The binder covered a surface of the secretion system C-terminal sorting domain-containing protein from Bacteroidota that was built from β-strands, their adjoining loops and short helical turns. Valine, methionine and aromatic side chains lay there among polar and charged ones.

Target sequence: MSLGNVKLSAHADLPSIGIVDLGPTFSINPNPVSGTFFYVNLNFTEAQYPEAVIVINDILGKVVFSYTIRKSDYATSQIRVDLSDVMLDKGIYFLQIKSGDATKTLKLAIR

Starting nanobody (VHH) sequence: DVQLVESGGGLVQPGGSLRLSCAASESNFRYDNMAWYRQGPGEQRELVAVITFQGNTNYADSVKGRFTISRDNAKNMVYLLMSNLRPEDTAVYYCNRNRNSPWGQGTQVTVSS

All structures and binding effects described here were predicted, not measured. Residues were numbered sequentially along each chain, not by an antibody scheme. Each variant carried swaps in the template, meaning the best nanobody so far.

## Variant 1

R97A/N98D removed a positive charge from CDR3 and added a negative one. The starting template had no reliable pose, so the old contacts were unknown. The variant scored below it and could not be placed either, leaving no structural explanation.

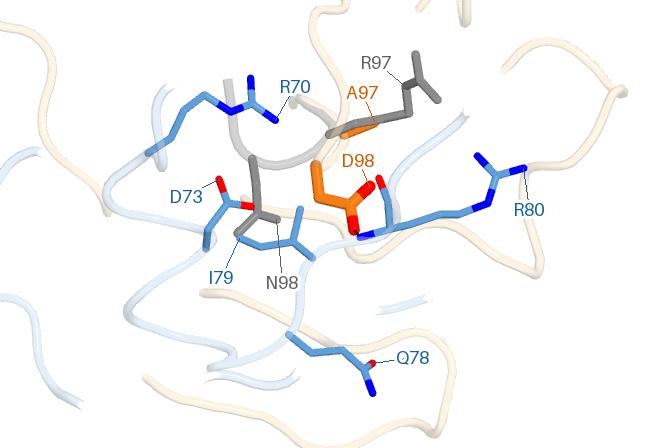
R97A/N98D, with the old binder overlaid on the new pose, showing old side chains in gray, new ones in orange and target R70, D73 and R80 in blue. Throughout, dashed lines are the polar contacts of just the one model drawn; the description keeps to bonds found in a majority of the models.

## Variant 2

Y31G/Q54M removed a CDR1 ring and made a CDR2 position nonpolar, again with no known contacts. The pair was predicted to weaken binding. No dependable pose emerged to show why.

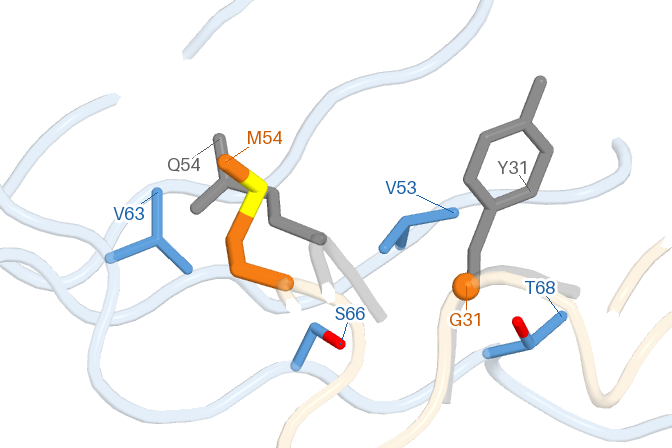
Y31G/Q54M beside target V53, V63, S66 and T68.

## Variant 3

N28Y/N33T replaced two CDR1 asparagines whose partners were unknown. This variant was predicted to bind more tightly and became the template. It had a defined pose, with binder Y28 against target T68. Binder T33 rested on target F65 and hydrogen-bonded to the backbone and side chain of target S66, partly through its own backbone. Threonine favors extended conformations and may have helped CDR1 pair with the target strand, although neither swap was tested alone.

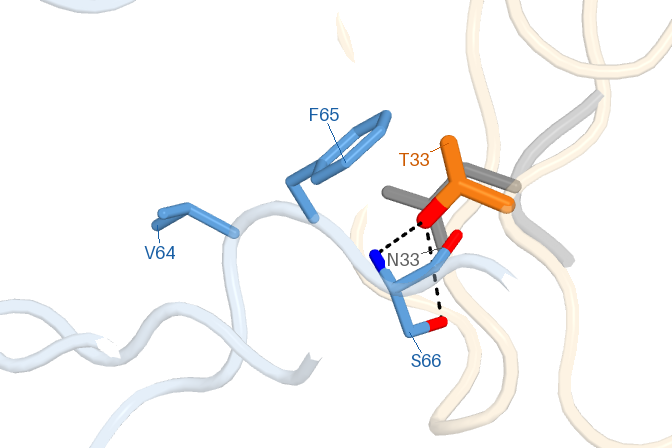
N33T beside target V64, F65 and S66.

## Variant 4

T52F/N58E altered CDR2, where T52 touched target V64 and N58 lay against target M87, hydrogen-bonding to its backbone. By the model, the variant was less likely to bind. Its placement became uncertain, perhaps because the ring was too bulky or because glutamate lacked asparagine's hydrogen-bond donor.

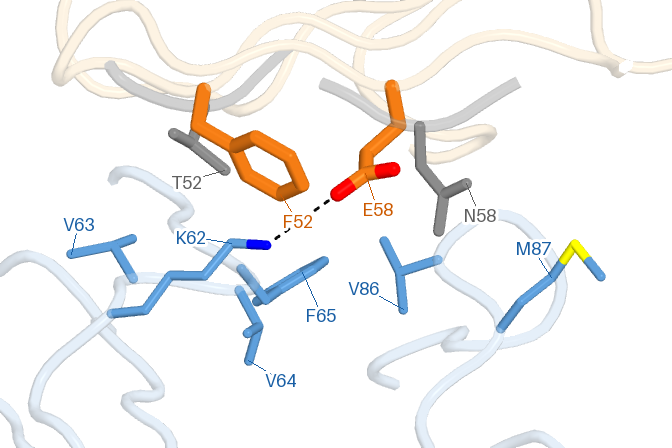
T52F/N58E near target V63, V64, V86 and M87.

## Variant 5

D32S/N56L changed binder D32, which hydrogen-bonded to the backbone and side chain of target T68, and binder N56, which touched target K62 and bonded to the target V63 backbone. The swaps were predicted to weaken binding greatly. No reliable pose remained. Serine may have been too short, and leucine's side chain could form no hydrogen bond.

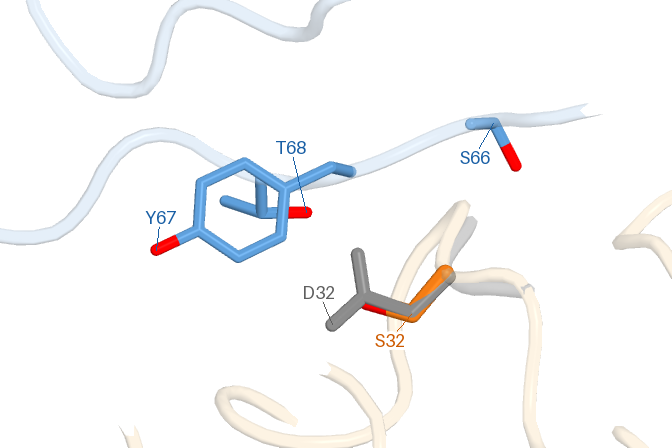
D32S, overlaid on the earlier pose, with target S66, Y67 and T68.

## Variant 6

D32M/R99K replaced the aspartate bonded to target T68 and the CDR3 arginine that formed a salt bridge with target D85. The variant scored far below the template and lacked a settled pose. Since lysine kept the positive charge, losing the aspartate's polar group was a plausible but unproven cause.

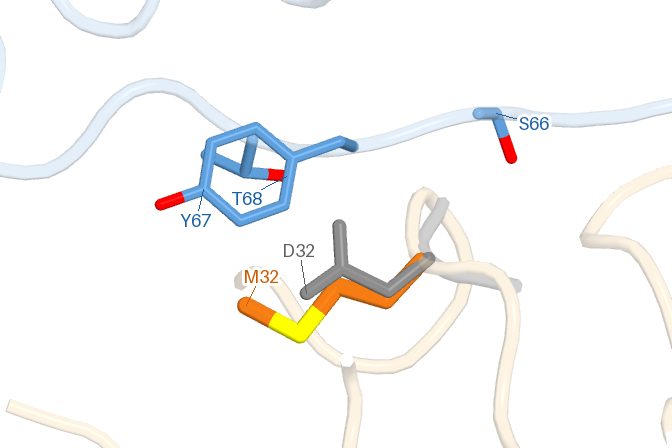
D32M, superimposed on the earlier pose, beside target S66, Y67 and T68.

## Variant 7

D32E/S101V lengthened the acid facing target T68 and changed a CDR3 serine with no persistent contact. The combination was predicted to be very harmful, and the nanobody could no longer be placed. This suggested that charge alone was insufficient at binder position 32, though valine could also have disturbed CDR3.

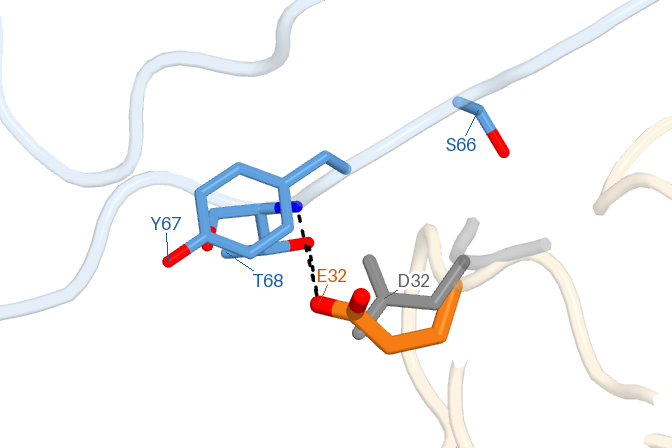
D32E next to target S66, Y67 and T68.

## Variant 8

D32S/F53Y shortened the partner of target T68 and added a hydroxyl to the binder ring lying on target V63 and S66. The variant was predicted to bind more weakly, with an uncertain pose. The drop was milder than in variant 5, which shared D32S, suggesting that F53Y was better tolerated than N56L.

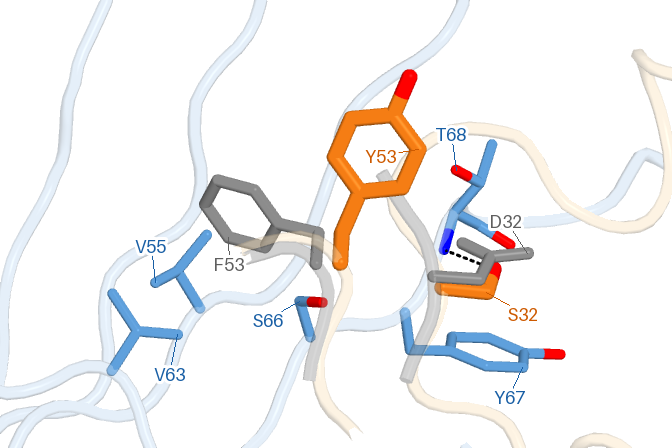
D32S/F53Y with target V55, V63, S66 and T68.

## Variant 9

Y31L/N98P changed a CDR1 tyrosine whose backbone bonded to target S66 and a CDR3 asparagine touching target F65. The pair was predicted to strengthen binding greatly and was carried forward. Both contacts survived, and the binder P98 backbone gained a hydrogen bond to target R70.

Binder R99 moved its salt bridge from target D85 to D73 and now lay against target Y67, hydrogen-bonding to it. Binder R97 released target Y67 and T68. Proline may have stiffened CDR3 in a shape that favored this arrangement, but its share could not be separated from leucine's.

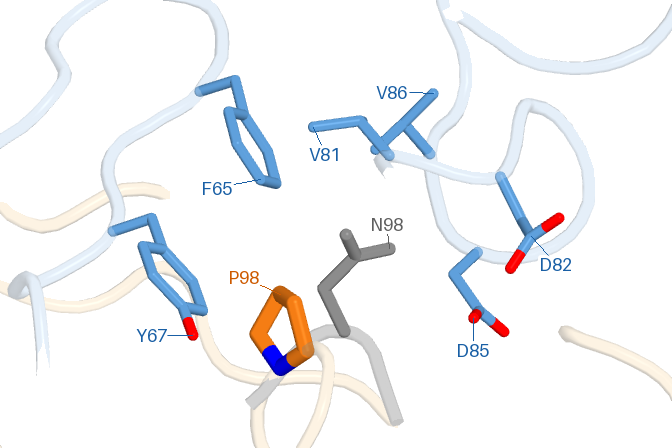
N98P among target F65, Y67, D82 and D85.

## Variant 10

Y28N/V50K removed the tyrosine touching target T68 and put lysine where binder V50 met target M87. By the model, this variant was much less likely to bind. It had no dependable pose, plausibly because a charge was costly to bury beside methionine.

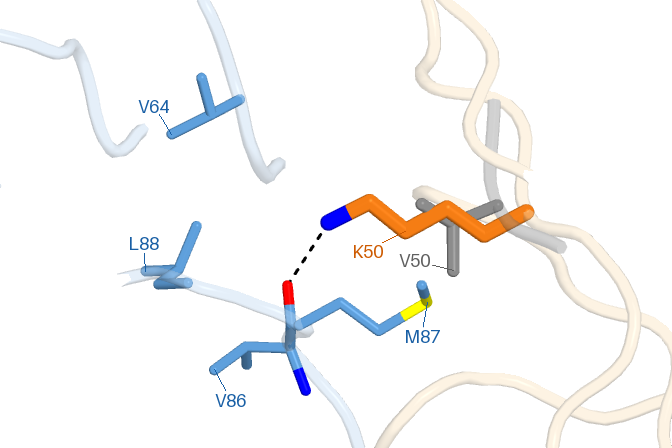
V50K near target V64, V86, M87 and L88.

## Variant 11

Y28N/Q54E removed the same tyrosine from target T68 and made an acid of the glutamine resting on target V63. The variant scored above the template and replaced it. Binder N28 made no lasting contact, while E54 still touched target V63, so the contacts did not explain the gain. The tyrosine appeared dispensable, which pointed to V50K as the main liability in variant 10.

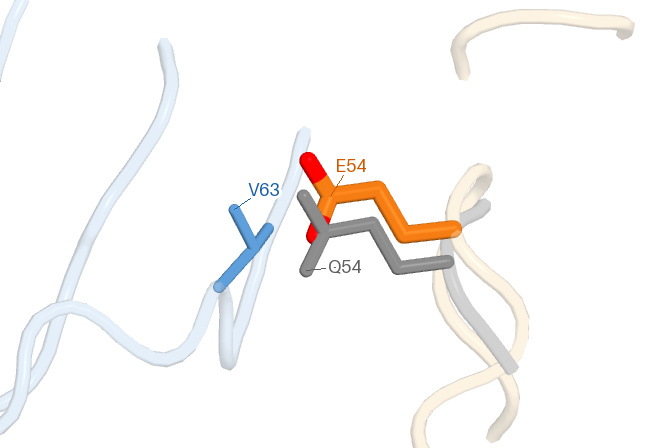
Q54E beside target V63.

## Variant 12

R97Y/N100F put aromatic rings into CDR3, where R97 lay against target R70 despite their like charges and N100 only grazed it. The variant was predicted to bind far more weakly, and its pose was unresolved. Any relief of repulsion may have been outweighed by bulky rings reshaping the loop.

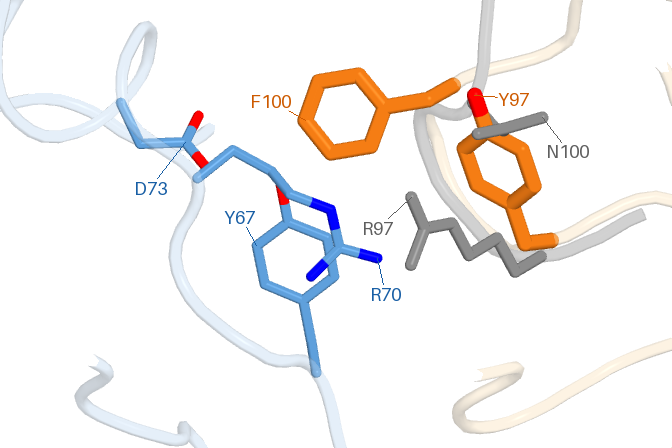
R97Y/N100F with target Y67, R70 and D73.

## Variant 13

L31I/T33S altered two CDR1 residues hydrogen-bonded to target S66, of which T33 also touched target F65. These conservative swaps were predicted to be very harmful. The hydrogen bonds persisted and binder I31 reached target V53, but binder S33 lacked the F65 contact and binder F53 left target S66. Threonine's methyl group probably supplied useful packing, although isoleucine may have shared the blame.

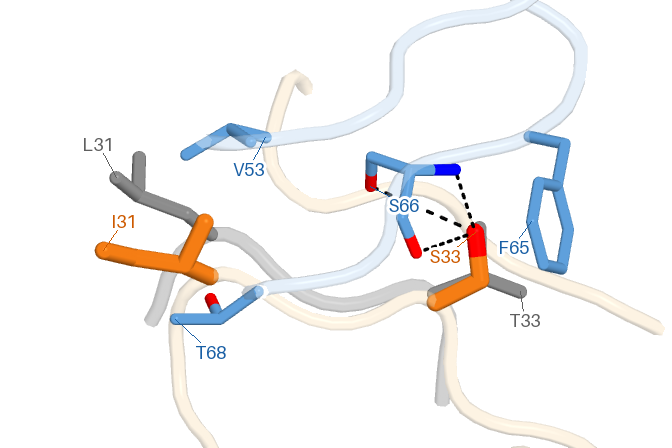
L31I/T33S near target V53, F65, S66 and T68.

## Variant 14

D32S/N56A trimmed binder D32, now salt-bridged to target R70 as well as bonded to T68, and binder N56, the partner of target K62 and V63. The variant scored far below the template. It could not be placed reliably, perhaps because both CDR1 and CDR2 had lost polar anchors.

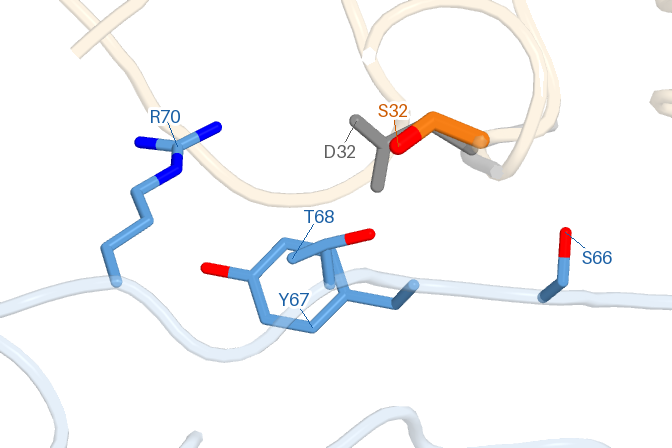
D32S with target S66, Y67, T68 and R70.

## Variant 15

L31F/V50T enlarged the residue whose backbone bonded to target S66 and made the valine against target M87 more polar. Binding was predicted to weaken sharply. Binder F31 kept its backbone bond and reached target V53, and binder P98 gained contact with target Y67, but T50 only brushed the methionine. The added contacts apparently could not offset poorer hydrophobic packing at position 50 or a less suitable shape at 31.

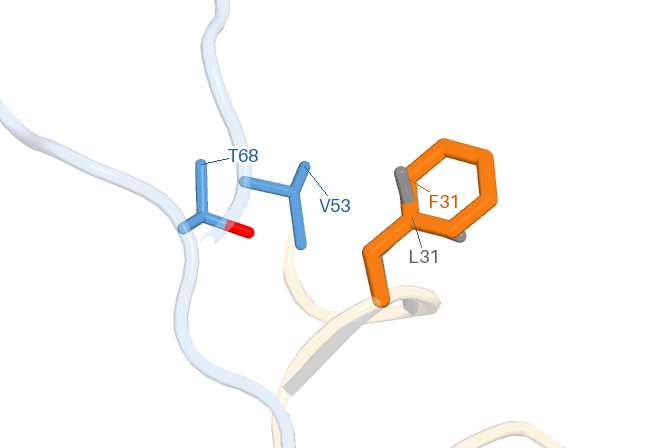
L31F beside target V53 and T68.

## Variant 16

D32Q/T52D neutralized the binder's partner for target T68 and R70 and put an acid where threonine covered target V63 and V64. The model made this variant far less likely to bind and gave it no clear pose. Either losing the salt bridge or burying a carboxylate against valines could have been responsible.

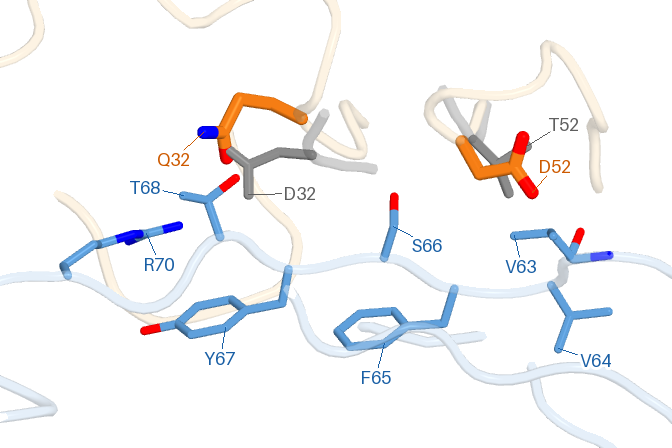
D32Q/T52D, overlaid on the earlier pose, with target V63, V64, T68 and R70.

## Variant 17

L31Y/R99S restored tyrosine at the position bonded to target S66 and shortened binder R99. That arginine lay along target Y67 and I79, paired with D73, and hydrogen-bonded to Y67, R70 and the R80 backbone. The variant was predicted to bind much more weakly.

Binder S99 still touched target Y67 and bonded to R70 and R80, but the salt bridge, the I79 contact and the Y67 hydrogen bond disappeared. Binder P98 lost its bond to target R70. New contacts from binder Y31, F53, P98 and S101, to target V53, V55, D85 and R70 respectively, did not compensate. Arginine's reach and charge probably mattered, although L31Y may also have contributed.

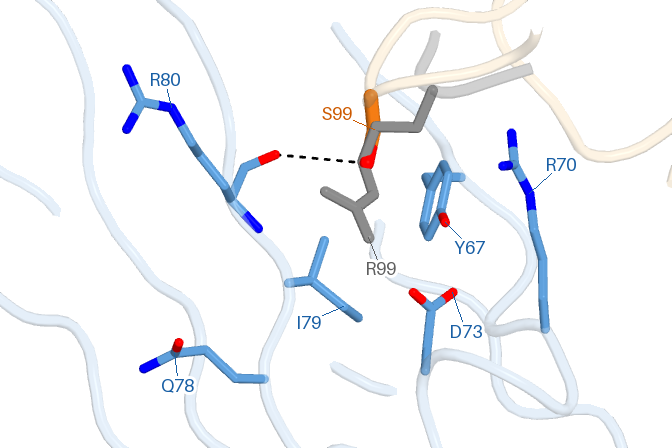
R99S among target Y67, R70, D73, I79 and R80.

## The final design and what the predictions favored

The best design was variant 11, which scored far above the start and had a confidently modelled interface. It carried Y31L/N33T/Q54E/N98P, position 28 having returned to asparagine.

Final sequence: DVQLVESGGGLVQPGGSLRLSCAASESNFRLDTMAWYRQGPGEQRELVAVITFEGNTNYADSVKGRFTISRDNAKNMVYLLMSNLRPEDTAVYYCNRPRNSPWGQGTQVTVSS

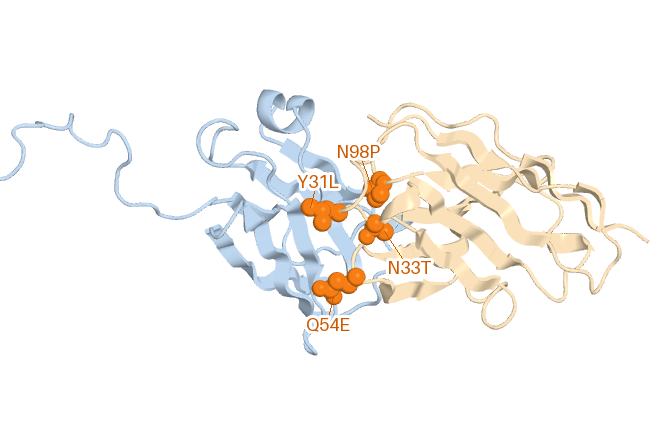
The final complex, with the target in pale blue, the binder in pale orange and side chains that differed from the start as orange spheres.

The predictions favored a CDR1 paired with the target strand from F65 to T68. Binder T33 combined backbone pairing with a small nonpolar contact, and D32 offered a short acid to target T68 and R70. Leucine was preferred at binder position 31. In CDR3, they favored P98 against target F65 and a long, positive R99 reaching target Y67 and D73.

On the hydrophobic side, the preferred binder kept nonpolar V50 and L47 against target M87, with small, neutral T52 and aromatic F53 over target V63, where E54 was also accommodated. Binder N56 and N58 supplied amides to the target backbone, while framework Y37 and D1 engaged target D85 and R70 respectively.

Because swaps came in pairs, these preferences remained inferences. The predictions argued against replacing binder D32, even with glutamate, and against charge at 50 or 52, a hydroxyl at 50, shorter side chains at 33 or 99, and rings at 97 and 100 together. Extra contact with target V53 did not rescue any variant that gave up established packing or polar bonds.